User: A tyrosine followed by five acidic residues in a row marks this site on a post-transcriptional regulator from Bacillaceae.

The target: MYETKTVNEWKSEVMPAVISKKEEFHLLGYNKASAADIWSCMEKKVWKKEKDKQKRLYEVVADIMSLNVSVYMGYLTMTVYEEDEDLMASIAAINGQS

The starting antibody Fv: VH: QVQLVQSGAEVKKPGSSVKVSCKASGGTLSLQRLSWVRQAPGQGLEWMGWIVLFLSLTNYAQKFQGRVIITADESSNTAYMELNSLKSEDTAVYYCAKGRRRSDDDDDKVPSSVLAIWGQGTMVTVSS VL: DIVLTQTPLSLPVSLGDQASISCRSSQSFVDSNGDTYLHWYLQKPGQSPKLLIYKVSNRASGVPDRFSGSGSGTDFTLKISRVEAEDLGVYFCSQKDYIGRYTFGAGTKLELK

Co-folded model of the target and the binder:
């Protein structure tokens, strides 16, 4: 009776929940939040070990709606520094000009 | 795949300012360094500065410090480079450039700091 | 600041020739991980630069294997084993220092005799 899919197979059907989470984060003052970044956070952080796991639609929506802004902002911050290997050194050099 | 599209060519007088835009499609600008690089006619490439919008952080090459302002607008996914107090030696093609996101390419392990994605360039001519 | 010196500045060739372009840096710039961020770009007339080689010797996606990069320390080389018409243009080496500043060589124009 209940259909199960992987999280990526559910993506198009759960996108309204992702958009709702984006709007929640905007109301909390995080106006730069985007649906694409929320999905990336779910995929790479929340579901890191669950990519092949079969889930019902309800479970995927619940996971999305449970994402808090601190986890999301932590993910984005980590991503910026991980993807740019010398950004921390650049910031230290700039700040050392006080 | 991310594409960078720049504003059109401009002709300016010495002492004036120019503001060149760089709009991204296929991905957001906010989480990565976006650089501006210029090329005078028949000359090499010259890095001007970069911005990381998410961190509200800019860094300018010493040569341009005090004359260049790099900004970005997240809602339009557009970066800007403003160069003030123009001189004839500022005549150049101005490029925006950035790296690829790590998640975009499994077979090509290009570091994100490598300028792999370039705009088409904007010719700015400063003539008296 | 790191200065990149390219030689030659102009390299006339016939199609099918082997070509070799040198890039020399004013100082070593190996990072703490042992990586050397020395890259090569090709710029065709009226076009923006396109990445060919990253981190000394790695070909970017879609770059033919007739392009190869090598070098260490302060001396780096780009080789083209058999020049084709689509390879004509200006080649730049570039580097990024540990604080995120970029510099470029003056370029080498690969052109027909």
């Amino acid at each position: 009776m209940y259909e199960t899919k992987t999280v990526n197979e559910w993506k198009s059907e759960v996108m309204p929940a992702v958009i709702s989470k984006k709007e929640e984060f905007h109301l909390l003052g995080y106006n730069k939040a985007s649906a694409a970044d929320i999905w990336s956070c779910m995929e790479k952080k929340v579901w890191k070990k669950e990519k092949d796991k079969q889930k019902r639609l309800y479970e995927v929506v619940a996971d999305i709606m449970s994402l808090n802004v601190s986890v999301y902002m932590g993910y984005l911050t980590m991503t910026v520094y991980e993807e740019d290997e010398d950004l921390m050194a650049s910031i230290a050099a700039i700040n050392g000009q006080s | 795949q991310v594409q960078l599209v720049q504003s059109g060519a401009e002709v300016k007088k010495p002492g004036s300012s120019v503001k060149v835009s760089c709009k991204a499609s296929g991905g957001t600008l906010s989480l990565q360094r976006l650089s501006w690089v210029r090329q005078a006619p028949g000359q090499g490439l010259e890095w001007m500065g970069w911005i990381v919008l998410f961190l509200s952080l800019t860094n300018y090459a010493q040569k341009f410090q005090g004359r260049v302002i790099i900004t970005a607008d997240e809602s339009s996914n557009t970066a800007y480079m403003e160069l003030n107090s123009l001189k004839s030696e500022d005549t150049a093609v101005y490029y925006c450039a950035k790296g690829r996101r790590r998640s975009d390419d499994d077979d090509d392990k290009v570091p994100s700091s490598v300028l792999a994605i370039w705009g088409q360039g904007t010719m700015v001519t400063v003539s008296s | 600041d790191i200065v990149l010196t390219q030689t030659p500045l102009s390299l006339p060739v016939s199609l099918g020739d082997q070509a070799s372009i040198s890039c020399r840096s004013s100082q070593s710039f190996v990072d703490s991980n042992g990586d050397t961020y020395l890259h090569w770009y090709l710029q065709k007339p009226g076009q923006s630069p396109k990445l060919l080689i990253y981190k000394v010797s790695n070909r970017a996606s879609g770059v033919p294997d007739r392009f190869s990069g090598s070098g260490s320390g302060t001396d780096f080389t780009l080789k083209i084993s058999r020049v084709e018409a689509e390879d004509l243009g200006v080649y730049f080496c570039s580097q990024k220092d540990y604080i995120g500043r970029y510099t470029f060589g003056a370029g080498t124009k690969l052109e027909l005799k």

How should I read the results?

Expert: Every structure and binding effect here is computed, and however plausible, none is measured. Numbering is sequential along each chain. H: and L: mark the antibody's heavy and light chains, and target residues have no prefix.

User: Round one is H:Q32N/H:L53Q/H:V110L/H:S112G. H:Q32 grazes E83, H:L53 grazes K32, H:V110 touches nothing, and H:S112 hydrogen-bonds to E83's backbone. Does this impair binding?

Expert: No, predicted binding is intact, and the start remains the incumbent. H:G112 only brushes E83 and E85, and the other three have no steady contact. H:R101 gains a salt bridge to D37, perhaps offsetting the losses.

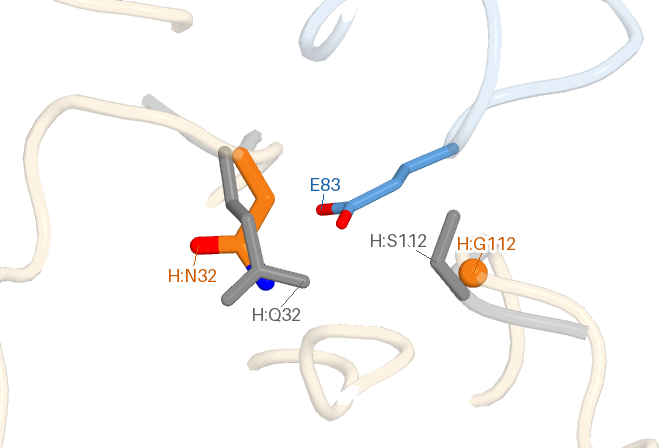
H:S112G and H:Q32N near E83, with old side chains gray, new ones orange and target residues blue. Here and below, any dashes link polar atoms that lie close in one sampled model; the text follows the consensus of the predictions, so the two can differ.

User: In H:L31Y/H:R33K/L:D97R/L:I99T, H:L31 lies against L76 and V80, H:R33 pairs with D84 and D86, L:D97 skims D86, and L:I99 meets A93. An improvement?

Expert: No, a large predicted step backward, with no reliable pose. Tyrosine may crowd the helix, or lysine may lack arginine's reach.

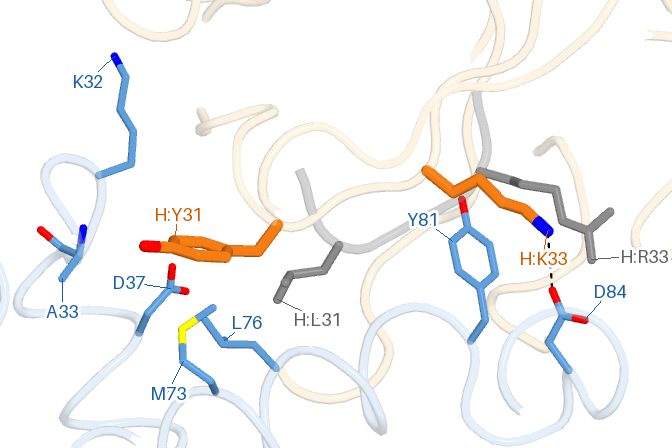
H:L31Y and H:R33K amid K32, D37, L76 and D84.

User: H:F54, in CDR-H2, covers M73, L76, T77 and V80. I claim H:F54L binds better. Agree?

Expert: Disagree; it is predicted about equal. Leucine keeps only L76, so a smaller hydrophobic group apparently suffices.

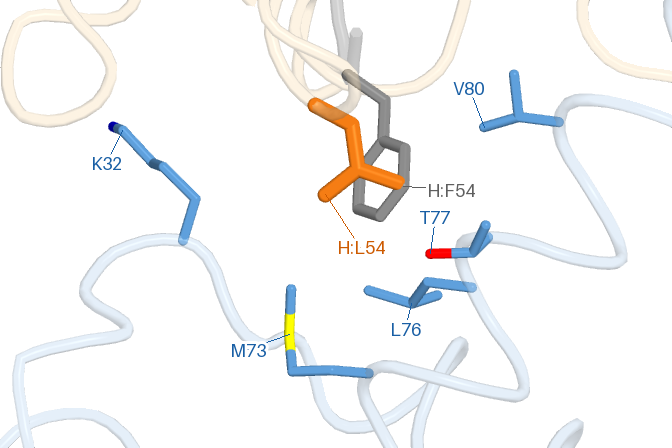
H:F54L beside M73, L76, T77 and V80.

User: H:L31Y/H:F54L/H:L55G/H:S112I replaces three residues touching V80, plus the serine bonded to E83. Does binding suffer?

Expert: Yes, severely in the prediction, and no pose is trustworthy. H:F54L is tolerated alone, so suspicion falls on the other swaps or their combination.

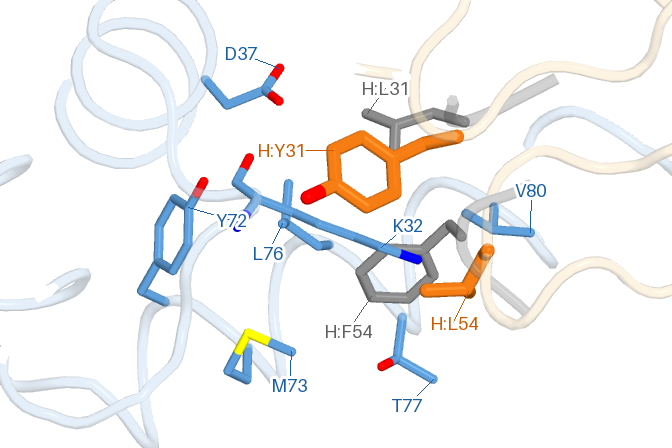
H:F54L and H:L31Y laid onto the earlier pose, near L76 and V80.

User: Take H:F54W/H:S113N/L:D31N/L:N33K. H:F54 covers its helical patch, H:S113 hydrogen-bonds to E85, and the two CDR-L1 residues have no steady contact. Is this an advance?

Expert: Yes, a predicted improvement, and it becomes the incumbent. H:W54 keeps the patch and adds a hydrogen bond to T77. H:N113 bonds to D86, although H:R33 loses its bridge there. L:N31 hydrogen-bonds to E85, and L:K33 forms a salt bridge with it. Removing a negative charge and adding a positive one plausibly suits this acidic stretch, but no swap earns individual credit.

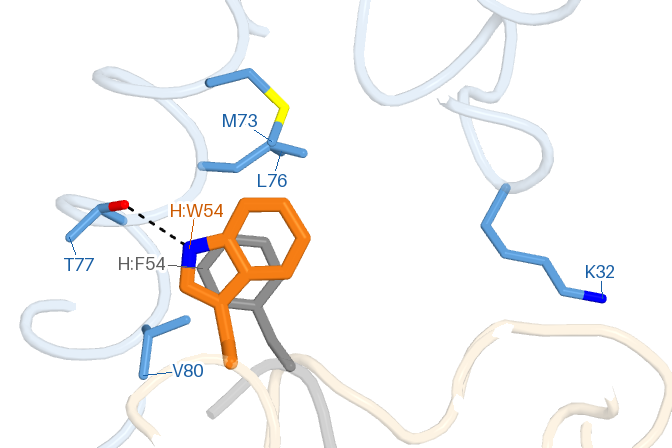
H:F54W with M73, L76, T77 and V80.

User: In H:L31M/H:W54G/H:R102D/L:G100F, H:L31 touches V80, H:W54 spans its patch, H:R102 pairs with E82 and meets E83, and L:G100 skims S90. Suppose I call it a better binder?

Expert: I disagree; predicted binding is far worse, with no dependable pose. Glycine probably uncovers the patch, and aspartate would repel E82.

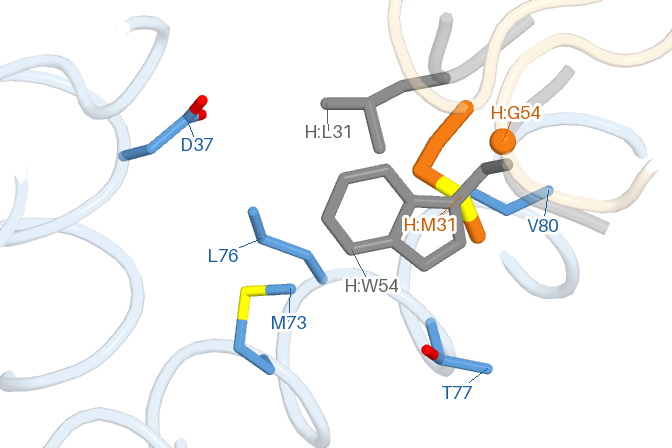
H:W54G and H:L31M laid onto the earlier pose, near M73, L76 and V80.

User: Does H:W54L, replacing the ring that spans M73 to V80 and bonds to T77, weaken binding?

Expert: No, modelled binding holds, and the incumbent stays. Leucine again touches only L76, while H:R33 regains D86. This suggests tryptophan alone does not explain round five's gain.

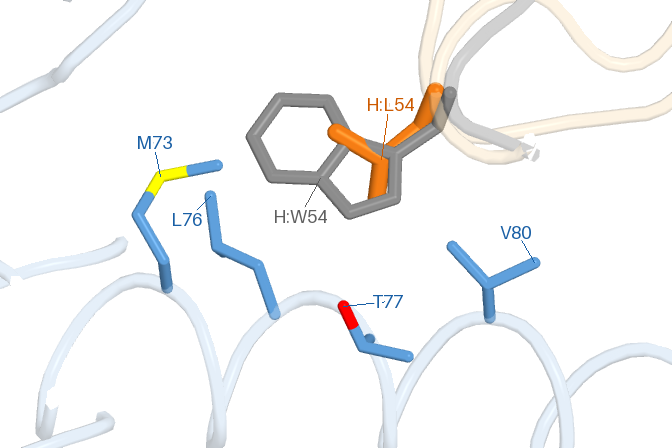
H:W54L alongside M73, L76, T77 and V80.

User: Consider H:R33K/H:R101S/H:R102N/L:G100T. H:R33 now engages D84, L87 and S90, H:R101 pairs with D37 and E83, H:R102 pairs with E82, and L:G100 grazes S90. Does it beat the incumbent?

Expert: No, it is a major predicted setback, and its placement is uncertain. Losing two positive charges from CDR-H3, facing so many carboxylates, is a likely cause.

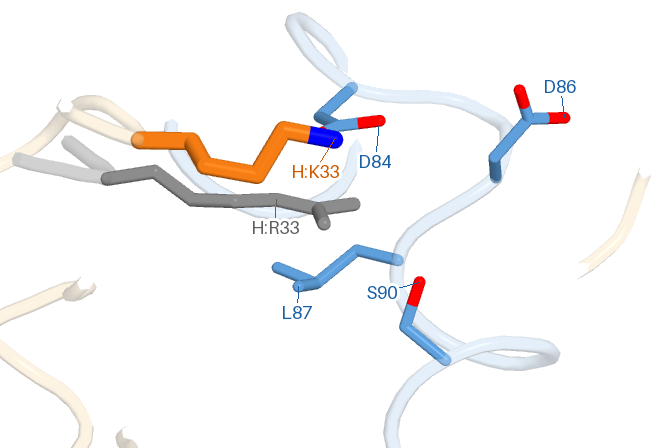
H:R33K near D84, D86, L87 and S90.

User: In H:L31Y/H:L55I/L:K96R/L:I99D, the leucines touch V80, with H:L55 also on Y81. L:K96 pairs with D86, and L:I99 meets A93 and bonds to S90 through its backbone. My claim is tighter binding.

Expert: Disagree; it is computed to bind much worse, without a credible pose. Extra bulk at H:31 or another acid near an acidic target could be responsible.

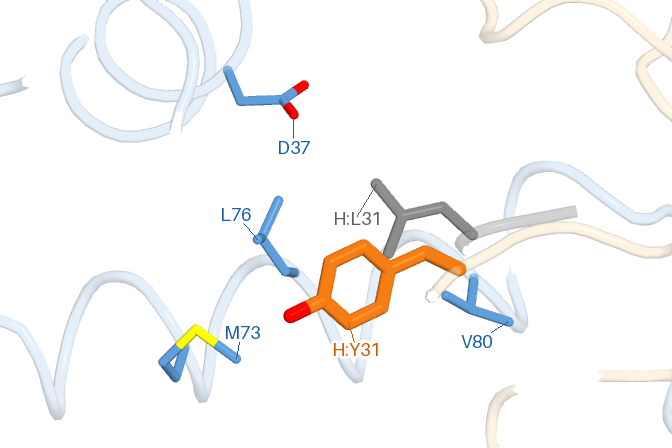
H:L31Y near D37, M73, L76 and V80.

User: H:L31A/H:W54D/L:Y37R/L:G100K alters two residues on V80, a tyrosine hydrogen-bonded to E85, and the glycine by S90. Is binding impaired?

Expert: Yes, heavily by prediction, and no pose is convincing. Alanine and aspartate probably cover the hydrophobic patch poorly, and the added positive charges do not rescue the design.

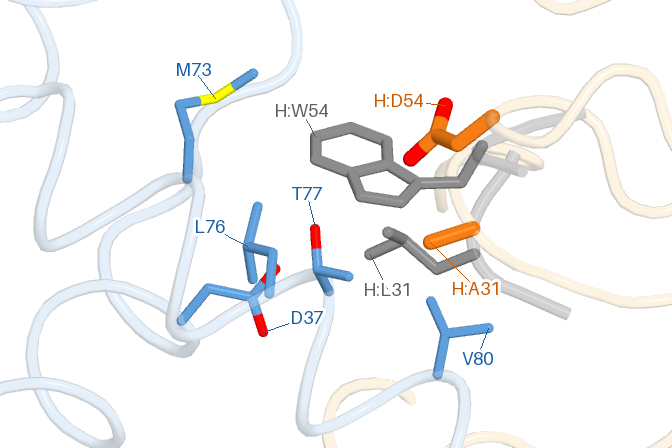
H:W54D and H:L31A laid onto the earlier pose, near M73, L76 and V80.

User: H:L31Y/H:R33L/H:L55I/L:Y98M changes both leucines on V80, the arginine paired with D84, and a tyrosine contacting S90 and A93. Any better?

Expert: No, the model puts it far behind and cannot place it reliably. Leucine cannot form the D84 salt bridge. H:L31Y also recurs among the poor variants, though never alone.

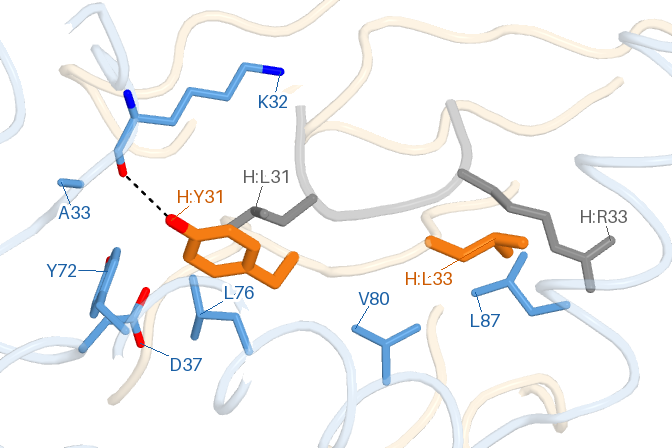
H:L31Y and H:R33L among L76, V80 and L87.

User: In H:R33P/H:L55D/H:L57I/L:I99A, the old residues engage D84, L87 and S90; V80 and Y81; I91; and S90 and A93, respectively. I say it binds better.

Expert: Disagree; expected binding is far worse, with the pose unresolved. Proline removes a charge and may distort CDR-H1, while aspartate puts a charge at a nonpolar contact.

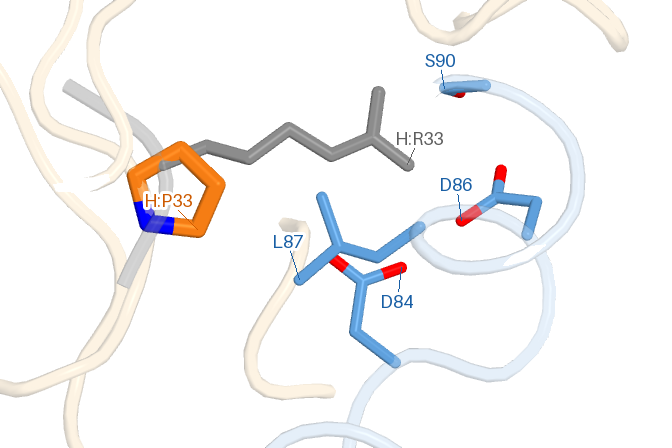
H:R33P by D84, D86, L87 and S90.

User: H:L55E alone replaces the leucine resting on V80 and Y81. Does that hurt?

Expert: Yes, predicted binding drops sharply. Glutamate hydrogen-bonds to Y81 and reaches I91 but leaves V80. H:W54 loses M73 and L76, and L:N31 loses E85. New contacts with S90 and D84 do not compensate. The position seems to need leucine's hydrophobicity, and perhaps its shape, since the isoleucine combinations also fare poorly.

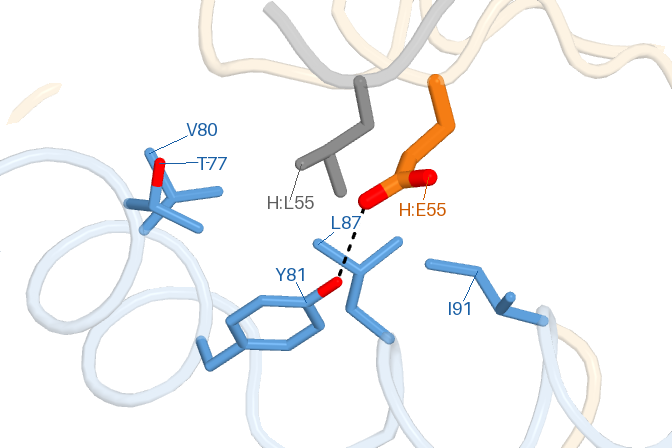
H:L55E among V80, Y81, L87 and I91.

User: In H:S112I/L:Y37F/L:Y98M/L:G100L, H:S112 bonds to E83's backbone, L:Y37 to E85, and L:Y98 to S90 while touching A93. L:G100 skims S90. Is this an upgrade?

Expert: No, it is a long predicted step back, lacking a believable pose. Lost hydroxyls or added bulk may matter. H:112 accepts glycine in round one, so crowding seems likelier there than the missing bond.

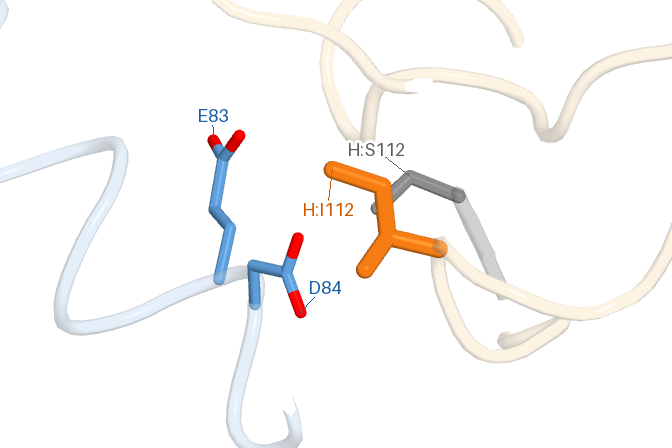
H:S112I next to E83 and D84.

User: H:V52, in CDR-H2, only just reaches V80 and L87. I claim H:V52L is a better binder.

Expert: Agree, it is predicted to bind better and becomes the incumbent. Leucine settles against both residues, its extra reach probably filling a hydrophobic gap. This swap stands alone, so the credit is its own.

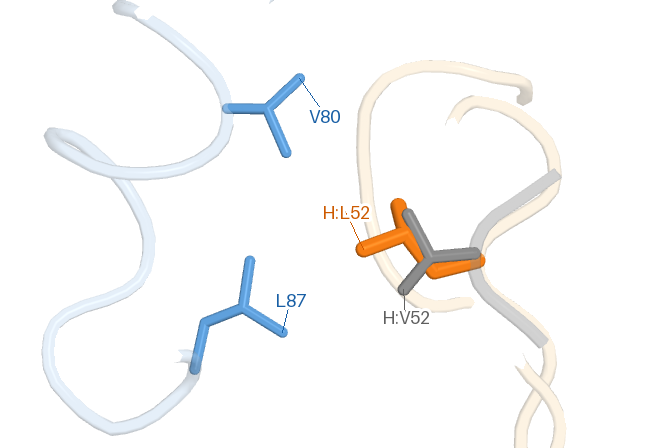
H:V52L with V80 and L87.

User: L:I99, in CDR-L3, touches A93 and bonds to S90 through its backbone. Does L:I99T impair binding?

Expert: No, computed binding is about the same, and the incumbent stays. Threonine keeps both contacts, likely because it is similarly branched and the hydrogen bond needs only backbone. L:N31 and L:K33 lose their bonds to E85, a change the local contacts do not explain.

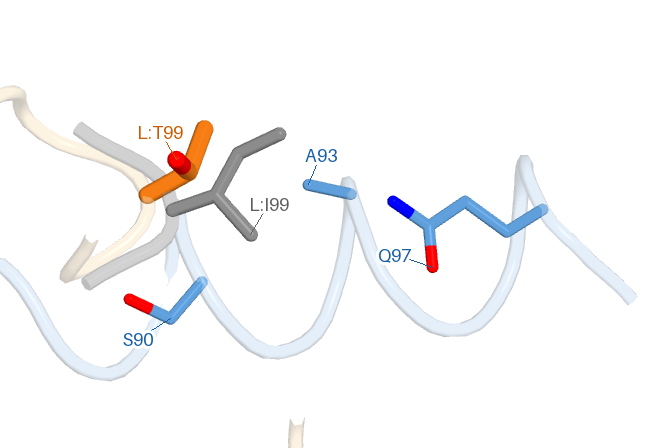
L:I99T near S90, A93 and Q97.

User: Which design is best overall?

Expert: The one carrying H:V52L/H:F54W/H:S113N/L:D31N/L:N33K. It is predicted to bind far better than the start, with moderate confidence in the interface.

Its sequence: VH: QVQLVQSGAEVKKPGSSVKVSCKASGGTLSLQRLSWVRQAPGQGLEWMGWILLWLSLTNYAQKFQGRVIITADESSNTAYMELNSLKSEDTAVYYCAKGRRRSDDDDDKVPSNVLAIWGQGTMVTVSS VL: DIVLTQTPLSLPVSLGDQASISCRSSQSFVNSKGDTYLHWYLQKPGQSPKLLIYKVSNRASGVPDRFSGSGSGTDFTLKISRVEAEDLGVYFCSQKDYIGRYTFGAGTKLELK

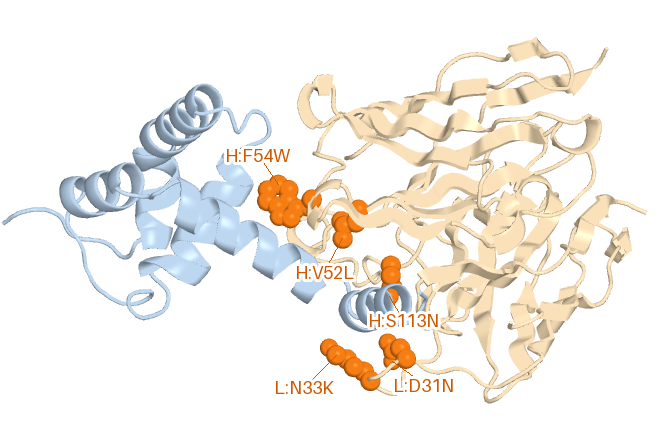
The whole final complex, target pale blue and binder pale orange, with side chains changed from the start as orange spheres.

User: What does this target want from a binder?

Expert: The predictions favor hydrophobic cover around L76, V80, Y81 and L87. Leucines at H:52 and H:55 have the clearest support. H:54 accepts leucine, phenylalanine or tryptophan, and L:99 accepts isoleucine or threonine.

Around D37 and the acids from E82 to D86, they favor positive charges and hydrogen-bond donors: H:R33, H:R101, H:R102, H:N113, L:N31, L:K33, L:Y37 and L:K96. That evidence, like the case for keeping H:L31, comes from grouped swaps and is less certain.

Above all, they argue against an acid at H:55. More tentatively, avoid glycine or aspartate at H:54, bulk at H:31 or H:112, and stripping away the arginines that face the acidic stretch.